# Fitting a minibinder to a DUF4253 domain-containing protein

This site on a DUF4253 domain-containing protein poses a mixed chemical problem. Aromatic and aliphatic side chains sit among charged and polar groups, mostly on strands and loops. A binder has to cover the greasy patches without stranding polar groups away from water.

The target sequence is: MSREPDPTALYPDVAAHGSLAAALQALAVDQGLSLPLAVTPYDPLRHATITSVVPHRHSSYVTAWNYERRWSLWGSSNNMLMLCGSTQDLRELPQVIRGWAEGASLDEIGRTASFDLLTGRFEVPDNNPADVIASEWQWLLKGAVDANWPQYRALIEAAHAEPKLRKLYPCTSHWALGFAAAPDLPFDTPSFVSIDSPQDSGHYTIREWWNGPALHEVTTAAEAIAIAADRIPVDLL

The 74-residue starting minibinder is: MEKKIYVFVDIRGDNLFRYAFSKDGEFTDDELEKIFETLDKIIELFHIYKEDPSFTKNILIKKIEELGAYVNNF

Backbone model:
């Protein structure tokens, strides 16, 4: 295994400020901004925490990579990831961090960021379940476009077009699609069906539950979704 | 019982996206320390994957999942 580089050698500019938080604040001041930084309990040369004044927005977190000069950023609203990205230029972070912390819209943050942000959800400050479900469908639909895999995109689009399934919380694992009755984590929530996207076989596989027995093999997303919709438990209709 | 904290990983080419989630609100300092330790180990695994042809995609997924993290897209 390669030896981890000395962080002071990889990030001499950050080390000169004494911490990542201090380096970020210095860059922010140069840009006419001020960041609401919190004390970071772990490895302050490589981690920074920025608090938010917005009640539904959690703190954002910056992490320096330990083998190349790169910083990751992520932020969540009501426990759902809203933005995540990385950049090799620390100067690009203060405006995004400040926007998140001070309540700028996700559209404004995305428009003004000079590096790629992984997005797709919308915020649901009241945590209304139907809106959380809609937000998750938007996330999956964008992810299906980004995957550049036509059969997977066809599956997600067909599932969203089905009214009985669109009302459920969609979950994916390793390109398989499943469903939950309410917003929850896919790993702790049973699904009444799962649909594997085609691999080498060229067909969708419909299973009784996550990694369960195969029930059907079909060649189109529409057929797969029709079968899945027919299996919705009566109490979820 | 302790709060359930989930660490997710999305990999898109040479980009590694990592984040943590819990239904029980924002993280305590002790929880953040453990999250950051896990995130740092994932960066190390991704570096090995990029540098060692024998460290395959399936090995990377398995090693990340052994840390208790979930590979969402890869």
């Amino acid at each position: 295994m390669s030896r981890e580089p000395d962080p002071t050698a990889l990030y001499p500019d950050v080390a000169a400020h004494g911490s990542l938080a201090a380096a970020l604040q210095a860059l922010a001041v140069d840009q006419g901004l001020s960041l609401p930084l919190a004390v970071t309990p772990y490895d302050p040369l490589r981690h920074a925490t920025i608090t938010s004044v917005v009640p539904h927005r959690h703190s954002s977190y910056v992490t320096a990579w330990n083998y190349e000069r790169r910083w990751s950023l992520w932020g969540s609203s009501n426990n759902m990831l809203m933005l995540c990205g990385s950049t090799q230029d620390l100067r690009e972070l203060p405006q995004v961090i400040r926007g998140w912390a001070e309540g700028a819209s996700l559209d404004e943050i995305g428009r003004t960021a000079s590096f790629d942000l992984l997005t797709g959800r919308f915020e649901v400050p009241d945590n209304n379940p139907a809106d959380v479900i809609a937000s998750e469908w938007q996330w999956l639909l964008k992810g299906a476009v980004d995957a550049n895999w036509p059969q997977y995109r066809a599956l997600i689009e067909a599932a969203h077009a089905e009214p009985k399934l669109r009302k459920l919380y969609p979950c994916t694992s390793h390109w398989a699609l499943g469903f939950a009755a309410a917003p929850d984590l896919p790993f702790d929530t049973p699904s009444f069906v799962s649909i594997d996207s085609p691999q080498d076989s060229g067909h969708y596989t419909i299973r009784e539950w996550w990694n369960g027995p195969a029930l059907h093999e079909v060649t189109t997303a529409a057929e797969a979704i029709a079968i899945a919709a027919d299996r919705i438990p009566v109490d979820l209709l | 019982m302790e709060k359930k904290i989930y660490v997710f990983v999305d990999i898109r080419g040479d980009n590694l996206f990592r984040y943590a989630f819990s239904k029980d609100g924002e993280f305590t300092d002790d929880e953040l320390e453990k999250i950051f330790e896990t995130l740092d180990k994932i960066i190390e695994l991704f570096h090995i994957y990029k540098e060692d042809p024998s460290f395959t995609k399936n090995i990377l997924i398995k090693k990340i999942e052994e840390l208790g993290a979930y590979v969402n897209n890869f």

All structures and binding outcomes here come from a predictive model, not from measurement. Each round compares one binder mutation with the incumbent, the best design so far.

## Round 1: D24→F

The binder's D24 sits in a loop and only grazes target N79. With phenylalanine there, predicted binding is weaker, and the starting design stays. The ring lies against target N79, M80 and L81, but the binder sits in a different pose. Accommodating the ring may cost more than the local packing returns.

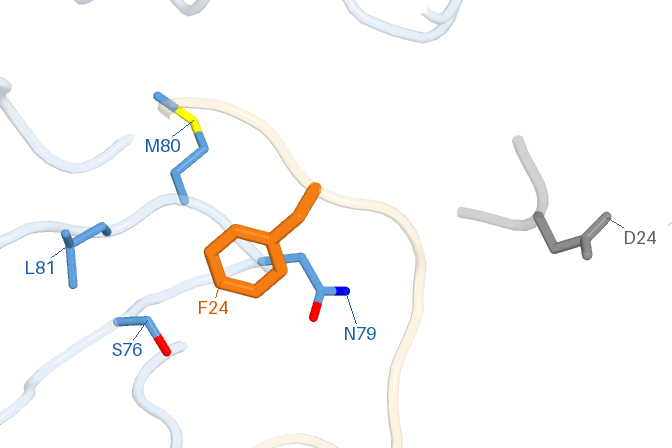
D24→F near target S76, N79, M80 and L81, with the old binder laid onto the new pose, the old side chain gray, the new one orange and target residues blue. Dashes in these pictures mark polar contacts in a single prediction; the text follows the consensus of the predictions, so the two can differ.

## Round 2: E51→N

E51, on the binder's first helix, has no stable partner on the target. Asparagine leaves predicted binding about the same and is not kept. It finds no partner either, which probably explains why losing the charge matters little.

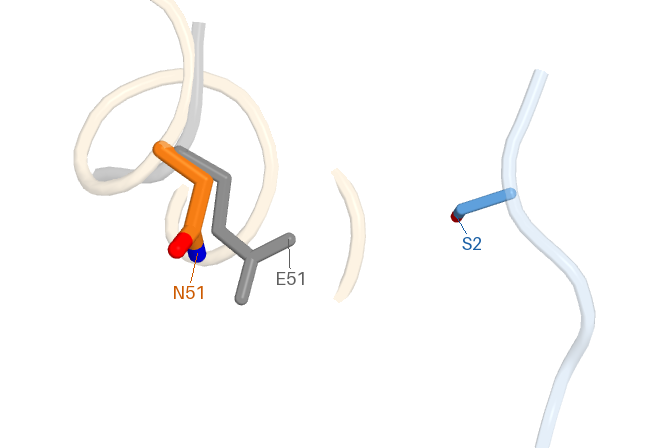
E51→N, shown with target S2.

## Round 3: F46→D

On the same helix, F46 rests against target W65. By the model, the aspartate variant is about as likely to bind, so the incumbent stands. D46 only brushes the tryptophan, suggesting that this aromatic contact is dispensable.

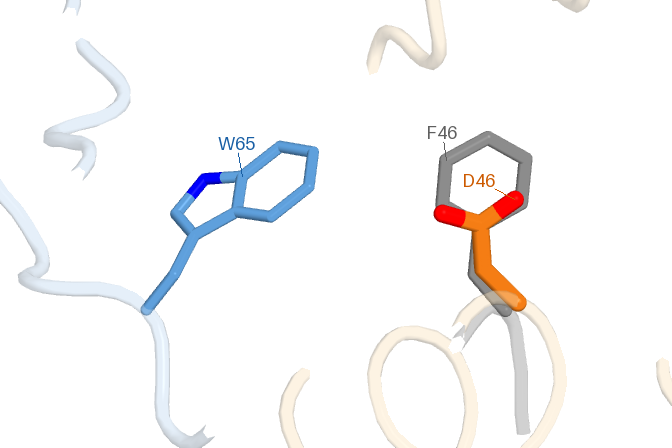
F46→D beside target W65.

## Round 4: H47→F

The binder's neighbouring H47 leans on target Y67. Phenylalanine is expected neither to help nor to hurt, and histidine stays. The new ring reaches target W65, Y67 and E68, but hydrogen bonds from binder S22 and D40 disappear, so gains and losses may cancel.

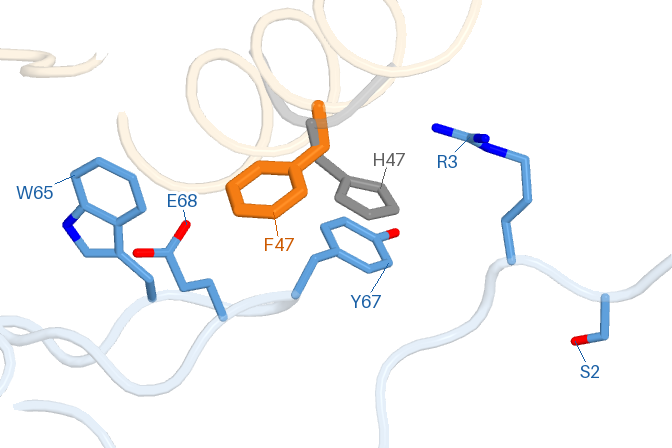
H47→F with target S2, R3, W65, Y67 and E68.

## Round 5: Y70→W

Y70, in the binder's C-terminal loop, contacts target F187. Predicted binding holds level with tryptophan, which is not carried forward. The indole touches target S173, P186 and F187 and hydrogen-bonds to the T172 backbone. The contacts do not explain why this brings no benefit.

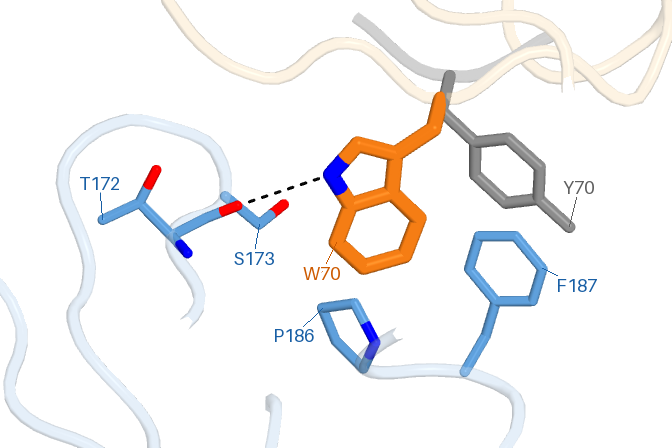
Y70→W among target T172, S173, P186 and F187.

## Round 6: F8→Y

On the binder's first strand, F8 lies against target L185 and F187. Adding a hydroxyl makes no clear difference to predicted binding, and F8 remains. Tyrosine keeps the F187 contact and gives up L185, so the ring may not need both.

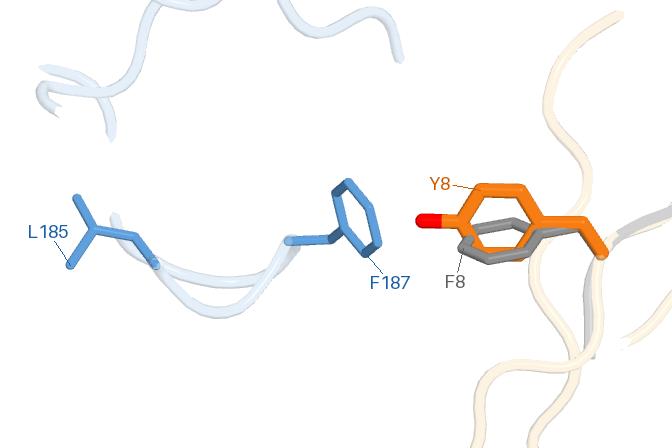
F8→Y with target L185 and F187.

## Round 7: N15→R

N15, on the binder's second strand, makes only glancing contact with target R70. The arginine variant is predicted to bind more tightly and becomes the incumbent. R15 forms salt bridges with target D116 and D146. Its length and positive charge probably let it use an acidic patch that asparagine cannot, outweighing losses elsewhere that include the salt bridge from binder K4 to target D188.

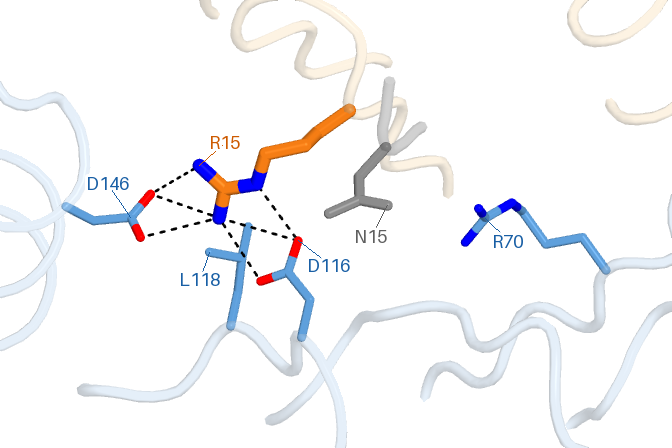
N15→R with target R70, D116, L118 and D146.

## Round 8: Y19→N

Further along that strand, Y19 sits against target W74 and L81. Asparagine leaves the design about as likely to bind, by the model, and is not adopted. It touches the same two residues, so a large ring appears unnecessary here.

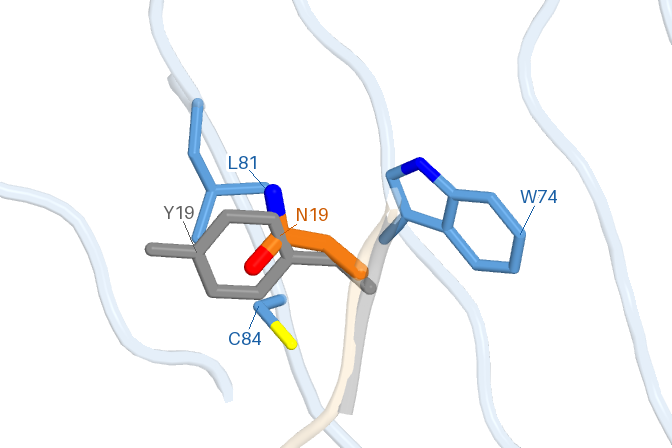
Y19→N near target W74, L81 and C84.

## Round 9: D40→N

In the incumbent, D40 on the first helix lightly touches target Y42, H47, T63 and N66. Predicted binding is essentially unchanged with the amide, so aspartate stays. N40 also skims target D43 and A64, but all its contacts are marginal, suggesting that the charge contributes little overall.

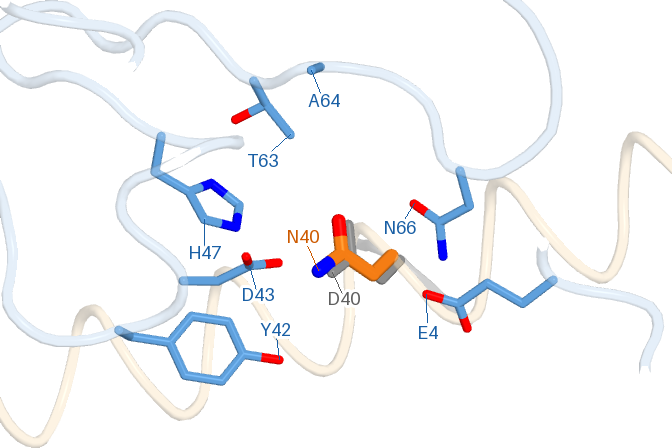
D40→N with nearby target residues, including Y42, D43, H47, T63 and N66.

## Round 10: S22→H

S22, in the loop after the binder's second strand, just reaches target N79 in the incumbent. Histidine is expected to hurt and is dropped. It hydrogen-bonds to the target's N79 backbone and contacts M80, yet binder R15 loses its salt bridge to target D146, and binder R12 and F17 lose some packing. The extra bulk may disturb more valuable contacts at a distance.

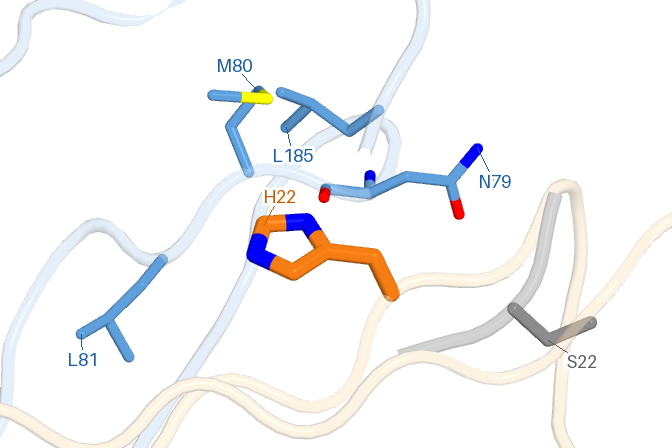
S22→H beside target N79, M80, L81 and L185.

## Round 11: Y19→R

The binder's Y19, still against target W74 and L81, now becomes arginine. This variant is predicted to bind more weakly, and tyrosine stays. R19 keeps both contacts but brings its charge close to target R121. Since neutral asparagine is tolerated, repulsion is a likelier cause than loss of the ring.

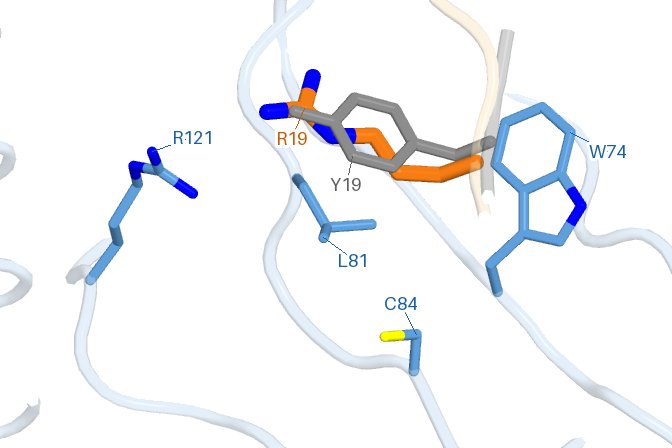
Y19→R with target W74, L81, C84 and R121.

## Round 12: E44→D

E44, on the binder's first helix, lies alongside target Y67. Shortening it has little effect on predicted binding, and the incumbent holds. D44 retains that contact and adds a hydrogen bond to target N66, which may do no more than replace a bond to water.

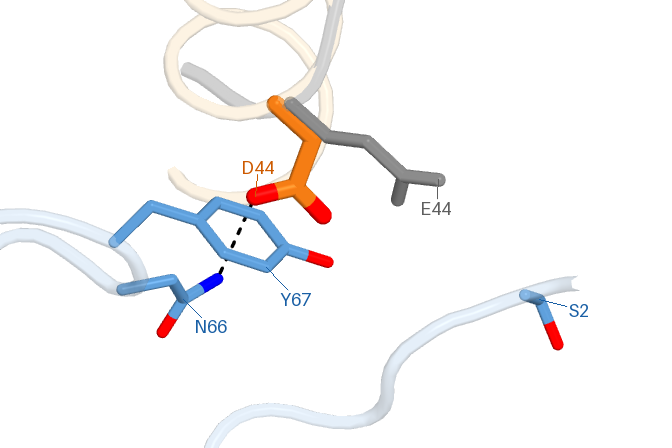
E44→D near target S2, N66 and Y67.

## Round 13: F21→L

F21 ends the binder's second strand, touching target N79 and L185. Predicted binding is stronger with leucine, which joins R15 in the incumbent. L21 has the same partners, so the contacts alone do not explain the gain. A smaller aliphatic side chain may simply fit more comfortably than a rigid ring.

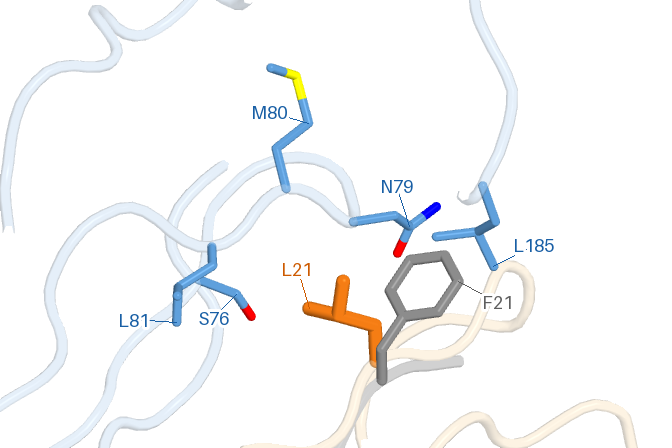
F21→L among target S76, N79, M80, L81 and L185.

## Round 14: I43→E

I43, on the binder's first helix, makes a hydrophobic contact with target W65. By the model, the glutamate variant is more likely to bind, and it takes over as incumbent. E43 lies along target W65, N66 and Y67 and hydrogen-bonds to the backbone of the latter two. Its methylenes probably preserve the packing while its carboxylate accepts bonds from the loop's amide groups.

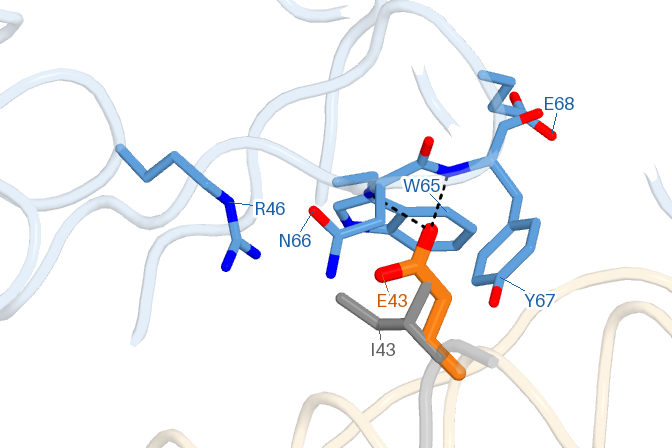
I43→E with target R46, W65, N66, Y67 and E68.

## Round 15: L21→M

The incumbent's L21 contacts target N79 and L185 from the second strand. Methionine is predicted to bind about as tightly, so leucine is retained. M21 keeps target L185 and trades N79 for M80 and L81. The tie fits the idea that this position prefers a nonaromatic hydrophobe without demanding one exact shape.

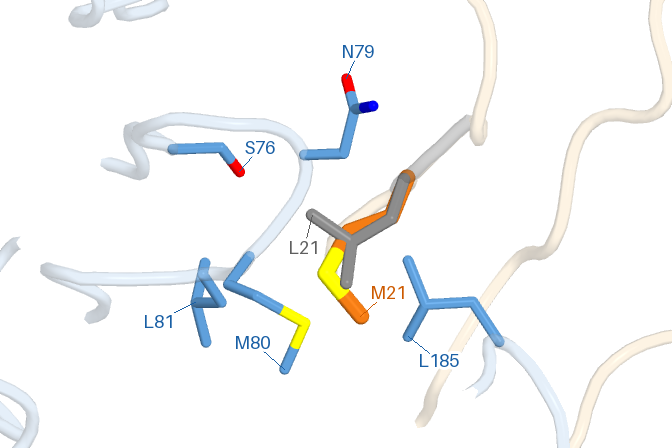
L21→M among target S76, N79, M80, L81 and L185.

## Round 16: N72→V

Near the binder's C terminus, loop residue N72 uses its backbone to hydrogen-bond with target T172, H174 and W175. Valine is expected to make little difference and is not kept. Those bonds persist, presumably because they do not depend on the side chain, although binder F74 loses its backbone bond to target W175.

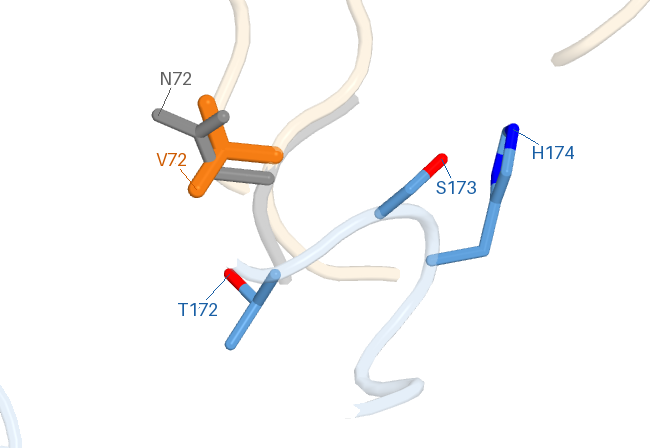
N72→V beside target T172, S173 and H174.

## The design carrying N15→R + F21→L + I43→E

The best design in the series combines these three mutations, and its predicted binding is far stronger than that of the start. The model is confident in its interface.

Its sequence is: MEKKIYVFVDIRGDRLFRYALSKDGEFTDDELEKIFETLDKIEELFHIYKEDPSFTKNILIKKIEELGAYVNNF

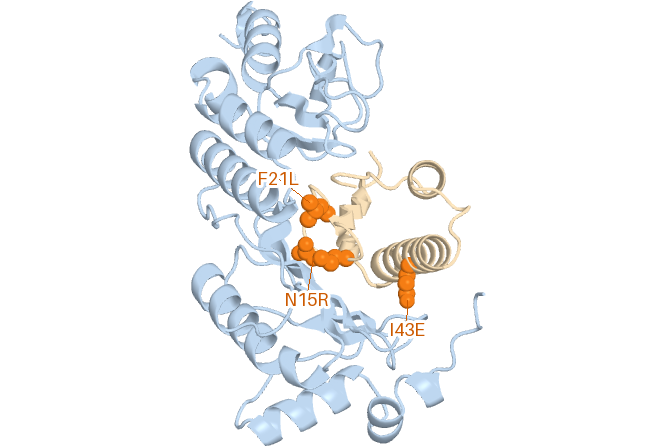
The whole final complex, with the target pale blue, the binder pale orange and the side chains that differ from the start as orange spheres.

## What this target wants from a binder

In the modelled complex, the binder's second strand lays L16, F17, Y19 and A20 across target W65, L118, L81 and W74. Binder F27, L32 and F36 gather around target Y61, while binder Y6 and F8 cover target L185 to F187. The binder's tail holds target H174 and W175 through backbone hydrogen bonds. Most of these positions are not varied, so their importance is inferred from the structure.

On that framework, the predictions favor arginine at binder position 15, facing target D116 and D146. They favor leucine or methionine at 21, against target L185, and glutamate at 43, where it can bond to the backbone of target N66 and Y67. Binder positions 8, 40, 44, 46, 47, 51, 70 and 72 each tolerate the one substitution tried.

The predictions disfavor a positive charge at binder position 19, near target R121, and bulky rings at loop positions 22 and 24. Those rings gain local contacts while the interface changes elsewhere, so a new contact is best judged together with what the rest of the binder gives up.